# An antibody Fv against a Bacillota aspartate kinase

Target, aspartate kinase (possibly a single domain): MKISQTVSITEDVTLITLSDSPADIHFISSIFDCIAEAKISVDMIAQSAPIGDRTSLSFTVSDDDMRKALDVVSSLRVSHPSLRPSISSGNVKVSVYSEQMRTQPGVASKVFSAAASSNVDIRLVTTSEVDISLLITKPEAETLSKAIESAFAE

Starting Fv: VH: QVQLVQSGGEVKKPGASVKVSCKASGYDISLLKVSWVRQAPGQGLEWMGWIMPVLKKTKYAQKVQGRVSMTIDTHTSTANMELRSLRSDDTAVYYCAKNMKRSKFFGPGYAMEVWGQGTTVTVSS VL: DVVMTQSPLSLPVTLGQPASISCRSSQSLLDDDGDNLLSWFQQRPGQSPRRLIYKGSNRDSGVPDRFSGSGSGTDFTLKISRVEAEDVGVYYCMQDEFESYTFGGGTKVEIK

Predicted structure:
């Protein structure tokens, strides 16, 4: 059965991870409300399952917004000194869109198999019913993109 | 679950200053955008300014620019608005409010609108 | 400066009848995401304001569905499909697209 897909690449992506964040949804919601007030566009968001009342919260912004995002994070640490932020810029998001993901099993498996065969270091993964996004380093992007396209050509 | 509780009413003479306090509970005040709105007797709502500590930004309405100061005390979880050089037309009910844009990532349903109960400031000679 | 003009200033209505309040902005309130940054507030006698509508057309939690907002850009309308006694009060539009917030002059809704 044919599976159609579109592979797209977004460069200049900054990953921000807030380790030891309160898992409280009001706190997490307020972080993103602050980011929205700063006119920073957020793309990928991931949260680990809480351990106790703590979690690890990750999200991505454009490299162009990195300085504004760092200012927000610095202000958060004043009121929440236990936060442990880490920041990594210059990443690439590789996104695979396929409408068949909604209905056909194994489409996501092809994407992850291609990533494994490319030996890339996945820094963040997000999915929807029709989209898988992988955050990786810039040198890995072309290799991964080609591997994904080959996997769906078979 | 955010509540905003304001300080009590005050009577002041022209030329004095007033400080209206707004205590936030149920939330970290440093993450809030706190707006101040006043309403003179029989009049409409008039925005005075806002403060957002996370962005290190404060904005004042033109009409009160130069006479108003807005601050946050994170230790007491209190927003303060000071209005100096009071005039009789500063007689009003003063409200603090939290009204932030909602993040699109957290869905359409969460309006984080909260108002204080109001503080009456009367300026009379 | 953004000017917000409401009409009418006073709106006597019969219980159970519809009411319509207009708000016009001197500048477009569409933001970069295509949202209309216009809110509607209700102030009942002796109470703090209460937001009814945000982003032009979205009802706040707990607001009855007889309240609806419509419009885009510069022209906005608040409708009450069937006015009830508890709807008495003053209604304000407010823009928050720009860093300076602006309220309309208000519309007083009264029962005839």
């Amino acid at each position: 059965m044919k599976i159609s897909q579109t592979v797209s690449i977004t460069e200049d992506v900054t990953l921000i991870t807030l380790s030891d964040s309160p898992a409280d949804i009001h706190f997490i919601s307020s972080i993103f409300d602050c980011i929205a007030e700063a006119k920073i566009s957020v793309d990928m968001i991931a949260q680990s399952a809480p351990i106790g009342d703590r979690t690890s919260l990750s999200f991505t912004v454009s490299d162009d917004d990195m300085r504004k995002a760092l200012d927000v994070v610095s202000s958060l640490r004043v009121s929440h000194p236990s936060l442990r932020p880490s920041i990594s810029s210059g990443n690439v998001k590789v996104s695979v869109y396929s409408e068949q993901m909604r209905t056909q099993p194994g489409v996501a498996s092809k994407v992850f198999s291609a990533a494994a065969s490319s030996n890339v270091d996945i820094r963040l993964v997000t999915t929807s019913e029709v989209d898988i996004s992988l955050l990786i380093t810039k040198p890995e992007a072309e290799t991964l993109s080609k591997a994904i396209e080959s996997a769906f050509a078979e | 679950q955010v509540q905003l509780v304001q300080s009590g009413g005050e009577v002041k003479k022209p030329g004095a200053s007033v400080k209206v306090s707004c205590k936030a509970s149920g939330y970290d005040i440093s993450l809030l955008k706190v707006s101040w709105v006043r309403q003179a007797p029989g009049q409409g709502l008039e925005w005075m300014g806002w403060i957002m500590p996370v962005l290190k930004k404060t904005k004042y309405a033109q009409k009160v620019q130069g006479r108003v100061s807005m601050t946050i005390d994170t230790h007491t979880s209190t927003a303060n608005m000071e209005l100096r050089s009071l005039r009789s037309d500063d007689t009003a009910v003063y409200y603090c409010a939290k009204n932030m844009k909602r993040s699109k990532f957290f869905g359409p349903g969460y309006a984080m609108e909260v108002w204080g109960q109001g503080t009456t400031v009367t300026v009379s000679s | 400066d953004v000017v917000m003009t409401q009409s009418p200033l006073s709106l006597p209505v019969t219980l159970g009848q519809p009411a319509s309040i207009s708000c016009r902005s001197s500048q477009s309130l569409l933001d970069d995401d295509g949202d209309n940054l216009l809110s509607w507030f209700q102030q009942r006698p002796g109470q703090s304001p209460r937001r009814l509508i945000y982003k032009g057309s979205n009802r706040d939690s707990g607001v009855p569905d007889r309240f609806s907002g419509s419009g885009s850009g510069t022209d906005f309308t608040l409708k009450i499909s069937r006015v009830e006694a508890e709807d008495v009060g003053v209604y304000y539009c407010m823009q928050d697209e720009f860093e300076s917030y602006t309220f309309g002059g208000g519309t007083k809704v009264e029962i005839k």

The site comprises a helix running from Ile25 to Ala38, a second helix around Ser75, and neighbouring loop and strand residues. Antibody residues are labelled VH or VL and numbered sequentially along each chain; unlabelled residues belong to the target. Nothing here was made or assayed, and all structures and binding effects are predictions.

## The heavy-chain loops across both helices

Step 1 is VH K101Y + F105R. VH Lys101 lies against Glu37 and makes a backbone hydrogen bond with it, while VH Phe105 covers Val42, Asp43 and Ile45. The variant ranks far below the starting design, which remains the running best. No reliable pose emerges. A charge probably suits the valine and isoleucine poorly, although either mutation could be responsible.

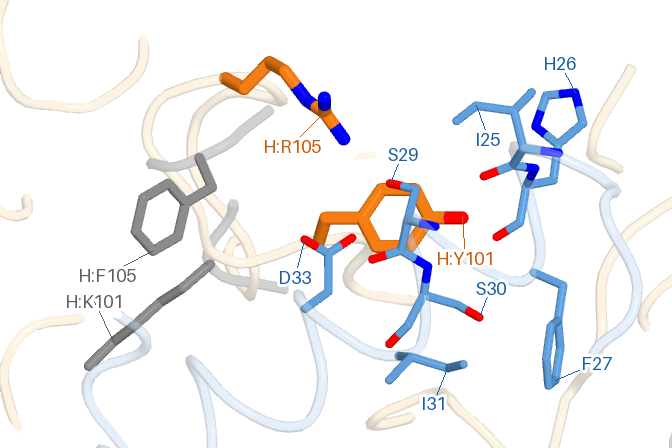
VH K101Y + F105R overlaid on the earlier pose near Ile25, Phe27 and Asp33, with old side chains gray, new ones orange and target residues blue. Each close-up shows one of several predicted models, with close polar atoms joined by dashes; the text follows the consensus of the predictions, so the two can differ.

Step 2, VH L31I + L55P, alters a leucine resting on Phe27, Ser30, Cys34 and Leu76, and another lying against Glu37 and Ala38. The pair is expected to hurt badly, and the binding mode becomes uncertain. Isoleucine branches nearer the backbone and proline restricts it, so either might distort the fit.

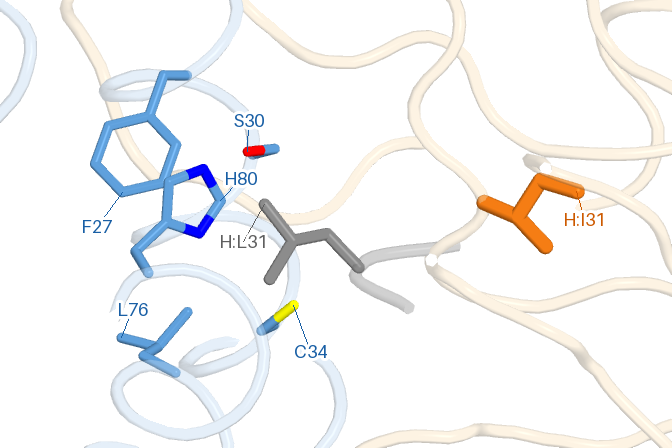
VH L31I overlaid on the earlier pose, with Phe27, Cys34 and Leu76.

In step 3, VH S30W + F106L, the serine initially hydrogen-bonds to Ser79 and the phenylalanine contacts Phe32. This variant ranks higher and becomes the running best. VH Trp30 lies over Val78 and Ser79 and hydrogen-bonds to Ser75, including its backbone. VH Leu106 meets Ser29, while VH Phe105 loses Asp43. The indole's combination of broad surface and hydrogen-bond donor may explain the gain, but its effect is not isolated.

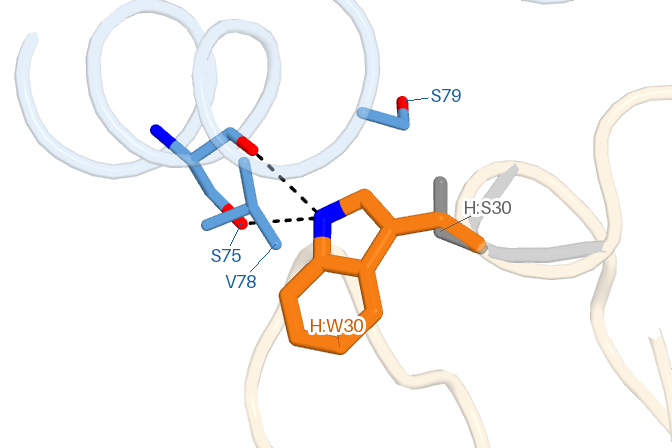
VH S30W beside Ser75, Val78 and Ser79.

## The rim of the interface

Step 4 combines VH Y27F + K56D with VL D33Y. VH Tyr27 rests on His26, VH Lys56 grazes Ser75, and VL Asp33 has no stable partner. The result is far inferior by the score. None of the new residues holds a contact, and VH Lys33 stops packing against Glu37. The missing tyrosine hydroxyl, which bonded to Ser30 in the starting design, may contribute.

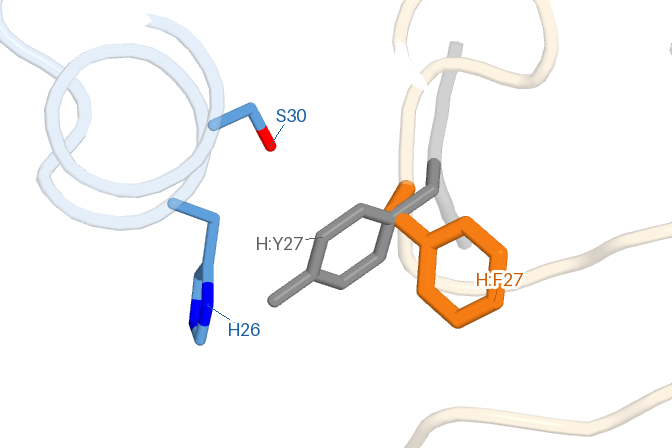
VH Y27F near His26 and Ser30.

Step 5, VH N99D + Y110E, replaces residues that only brush Glu37 and Ser29, respectively. The ranking is essentially unchanged, and the running best stands. Neither acid engages the target, although VH Leu31 gains contact with Leu76. These positions apparently contribute little in this design.

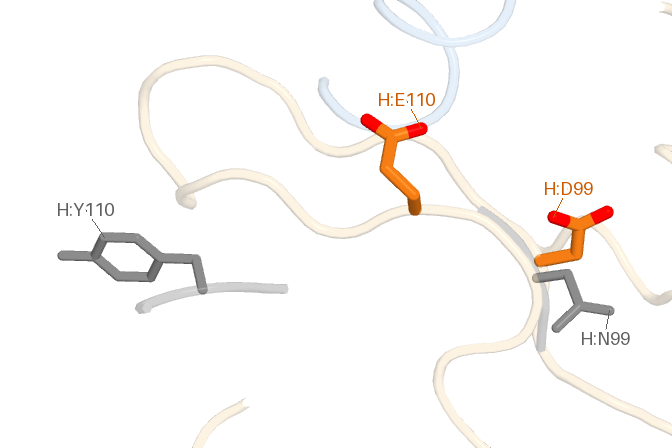
VH N99D + Y110E, with the old binder overlaid on the new pose and no target residue close enough to draw.

## Around Asp33 and Cys34

Step 6 pairs VH S103F with VL E97L. The serine sits against Phe32 and makes a backbone hydrogen bond with Asp33; the glutamate has no lasting contact. This design ranks much lower and cannot be placed reliably. A phenyl ring may be too large for such a close approach to the helix.

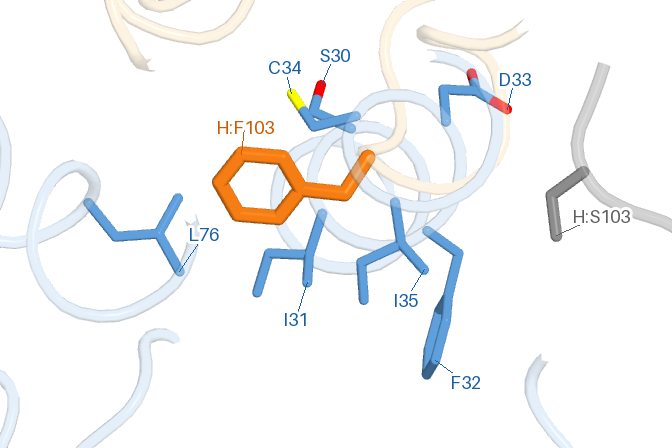
VH S103F overlaid on the earlier pose, with Phe32, Asp33 and Cys34.

Step 7, VH W30L + M100Q, changes the tryptophan at Ser75, Val78 and Ser79, and a methionine spanning Asp33 and Cys34. A large loss in binding is predicted, with no dependable pose. Leucine cannot reproduce the indole's hydrogen bonding, and glutamine brings polarity to the cysteine; either could matter.

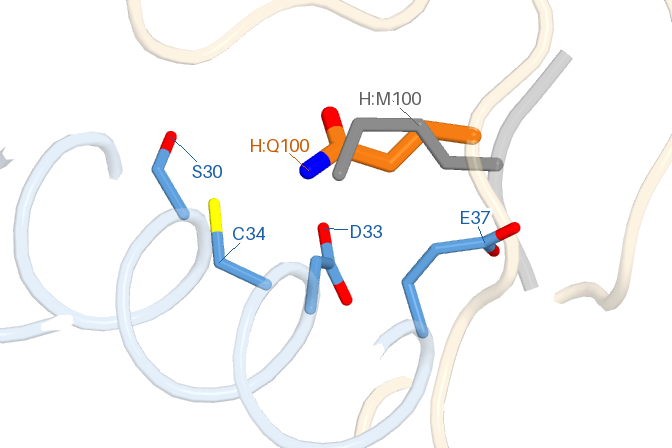
VH M100Q near Asp33, Cys34 and Glu37.

Step 8 introduces VH P53Y + V54E and VL E97N. The proline skims Ser75, the valine contacts Cys34 and Ser75 with a backbone hydrogen bond to the latter, and the glutamate lacks a regular partner. The variant falls far below the running best, and its placement is unresolved. Burying a carboxylate between the helices is plausibly costly, as is reshaping the loop.

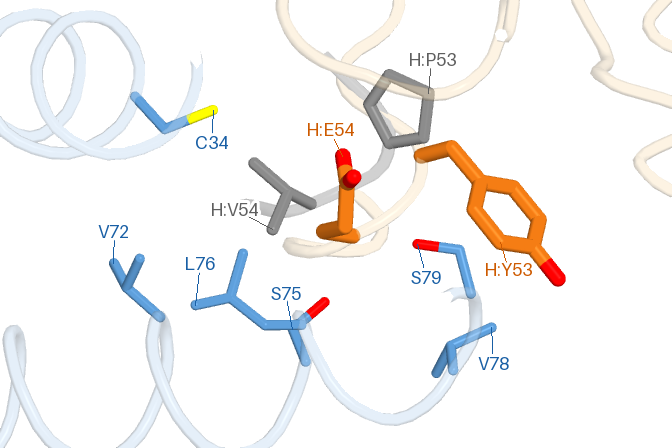
VH P53Y + V54E overlaid on the earlier pose, with Cys34, Val72 and Ser75.

Step 9 is VH L31N + S103R + Y110V. The leucine contacts Phe27, Ser30 and Cys34, the serine Phe32 and Asp33, and the tyrosine marginally Ser29. The combination is expected to hurt severely and yields no convincing complex. Asparagine seems too polar for its pocket, and arginine may be too bulky, as phenylalanine may have been in step 6.

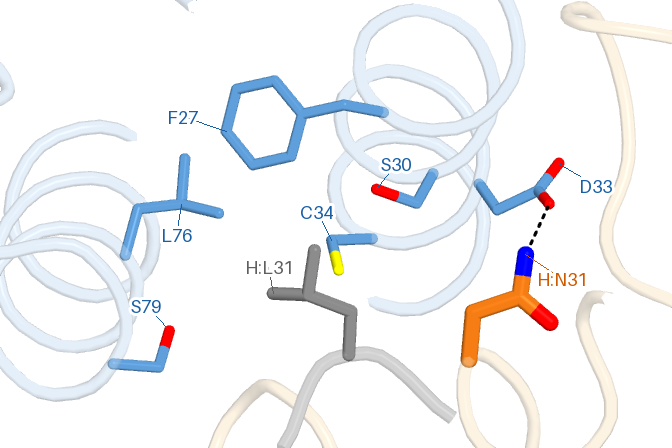
VH L31N near Phe27, Cys34 and Leu76.

## Along the helix from Glu37 to Ile25

Step 10, VH N99L + K101R, concerns an asparagine at the edge of Glu37 and the lysine that packs and backbone-bonds there, near the like charge of Lys39. The variant is superior by the score and becomes the running best. Both new residues repeat their predecessors' contacts, and VH Val54 additionally reaches Leu76. These small differences do not clearly explain the improvement.

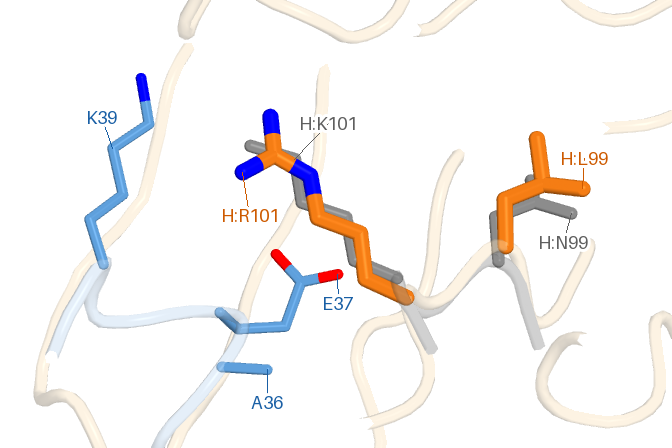
VH N99L + K101R with Ala36, Glu37 and Lys39.

Step 11, VH R101F + L106F, replaces that arginine at Glu37 and the leucine on Ser29. It ranks far lower, without a trustworthy pose. Both designs with an aromatic at VH 101 fare poorly, suggesting that a flexible, basic side chain suits the glutamate despite nearby Lys39.

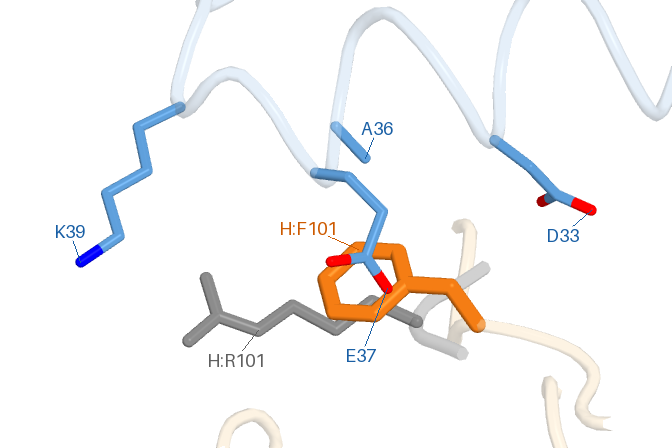
VH R101F near Ala36, Glu37 and Lys39.

Step 12 joins VH L31M + L106F with VL D96S. VH Leu31 contacts Phe27, Ser30 and Cys34, VH Leu106 touches Ser29, and the aspartate makes no consistent contact. The set is expected to help and is carried forward as the running best. VH Met31 keeps the leucine's partners and adds Ile31 and Leu76, perhaps because an unbranched chain reaches deeper. VH Phe106 spreads over Ile25, Ile28, Ser29 and Phe32, while VL Ser96 stays unengaged. VH Arg101 also gains Ala36, and VH Tyr110 gains Ile25. Fuller hydrophobic packing is the likely benefit, and the tolerance of VH L106F here points to VH R101F as the problem in step 11.

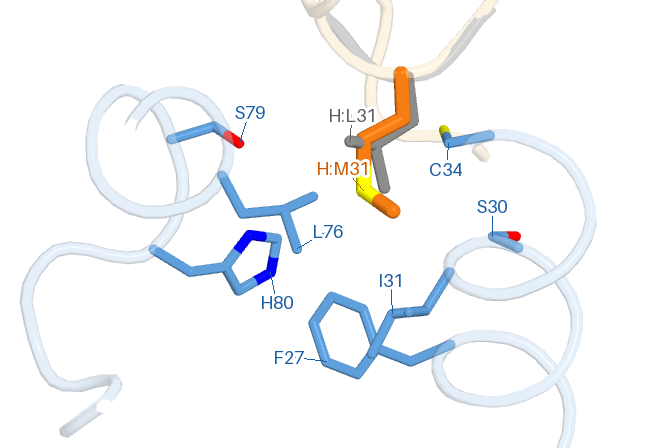
VH L31M among Phe27, Ile31, Cys34 and Leu76.

## The polar contacts of CDR-H1 and their neighbours

Step 13 comprises VH Y27D + R102Y and VL Y101F. VH Tyr27 packs against and hydrogen-bonds to Ser30, while VH Arg102 and VL Tyr101 lightly touch Asp33 and Glu37, respectively. The design is greatly inferior by the score, and its pose is in doubt. Together with step 4, this suggests that VH 27 benefits from both ring and hydroxyl, although other mutations accompany each replacement.

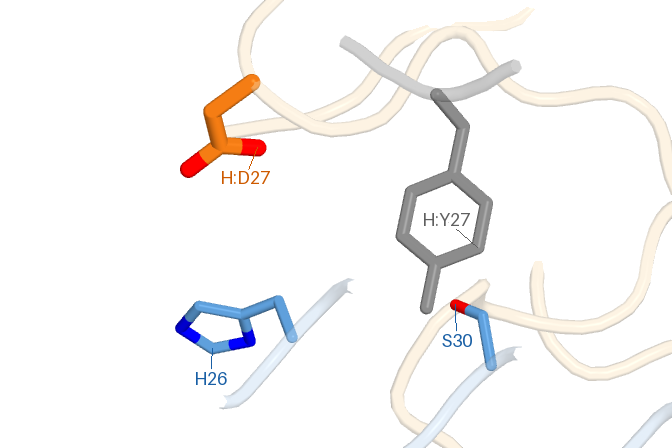
VH Y27D overlaid on the earlier pose, with His26 and Ser30.

In step 14, VH K33R + A111N, the lysine packs against Glu37 and forms a salt bridge with it, and the alanine just reaches Asp33. The variant ranks lower. VH Arg33 retains the bridge but loses the packing, and VH Met100 loses Cys34. VH Asn111 contacts and hydrogen-bonds to Asp33, and VH Asp28 gains a bond to His80. The added polar bonds apparently fail to compensate for the lost packing.

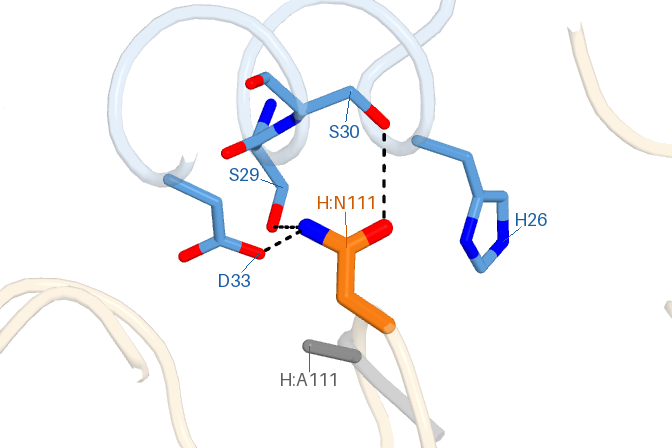
VH A111N near Ser29, Ser30 and Asp33.

Step 15, VH D28E + K33Q, lengthens an aspartate that hydrogen-bonds to Ser79 and rests on His80, and neutralizes the lysine paired with Glu37. Predicted binding suffers greatly, and no pose is well supported. Glutamine cannot form the salt bridge, a plausible cause, but the longer acid may also fit poorly.

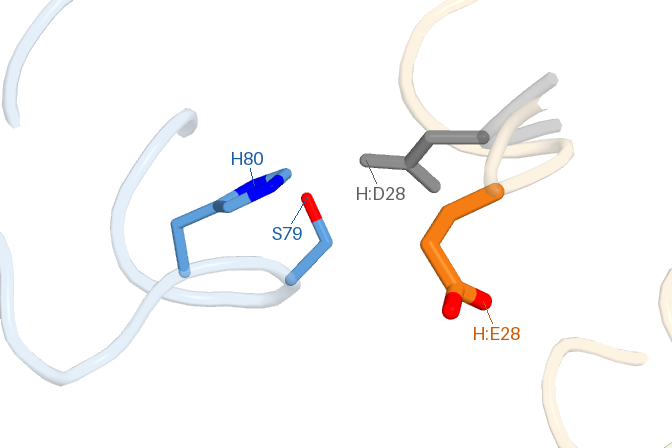
VH D28E overlaid on the earlier pose, with Ser79 and His80.

Step 16 is VH D28E + M52I + F106I. It alters the same aspartate, a methionine against Cys34 and Glu37, and the ring covering Ile25, Ile28, Ser29 and Phe32. This design ranks far lower and has no settled placement. The shorter, branched isoleucines may cover these surfaces less well, and VH D28E, shared with step 15, remains suspect.

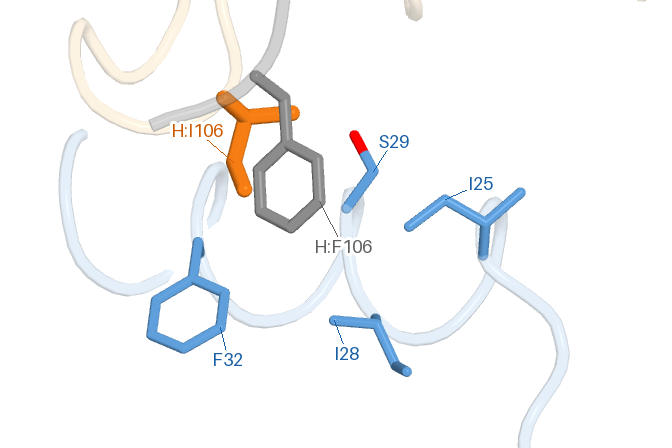
VH F106I near Ile25, Ile28, Ser29 and Phe32.

## What the target asks of a binder

The best design overall is that of step 12, which ranks far above the start and has a confidently predicted interface. It carries VH S30W + L31M + N99L + K101R and VL D96S, with VH 106 restored to phenylalanine.

Final Fv: VH: QVQLVQSGGEVKKPGASVKVSCKASGYDIWMLKVSWVRQAPGQGLEWMGWIMPVLKKTKYAQKVQGRVSMTIDTHTSTANMELRSLRSDDTAVYYCAKLMRRSKFFGPGYAMEVWGQGTTVTVSS VL: DVVMTQSPLSLPVTLGQPASISCRSSQSLLDDDGDNLLSWFQQRPGQSPRRLIYKGSNRDSGVPDRFSGSGSGTDFTLKISRVEAEDVGVYYCMQSEFESYTFGGGTKVEIK

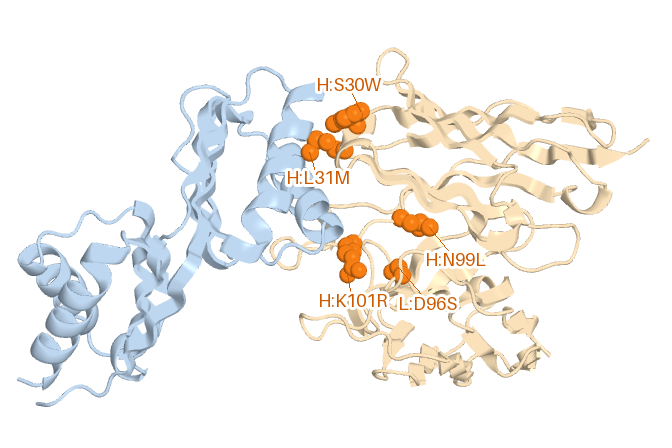
The final complex, with the target pale blue, the binder pale orange and side chains that differ from the start as orange spheres.

The predictions favor an interface carried by VH, though mutations were always combined and individual preferences remain inferences. Nonpolar side chains suit the region around Cys34 and Leu76: methionine at VH 31, 52 and 100, and valine at VH 54. Tryptophan at VH 30 covers the second helix, while phenylalanines at VH 105 and 106 cover Val42 and Ile45 and the patch from Ile25 to Phe32, respectively.

Around this core, Glu37 is best matched by lysine at VH 33, leucine at VH 55 and arginine at VH 101. Tyrosine at VH 27, aspartate at VH 28 and a small serine at VH 103 supply hydrogen bonds. The predictions discourage charged or polar groups on the nonpolar patches, isoleucine at VH 31, 52 or 106, aromatics at VH 101, bulk at VH 103, and giving up close packing for extra hydrogen bonds.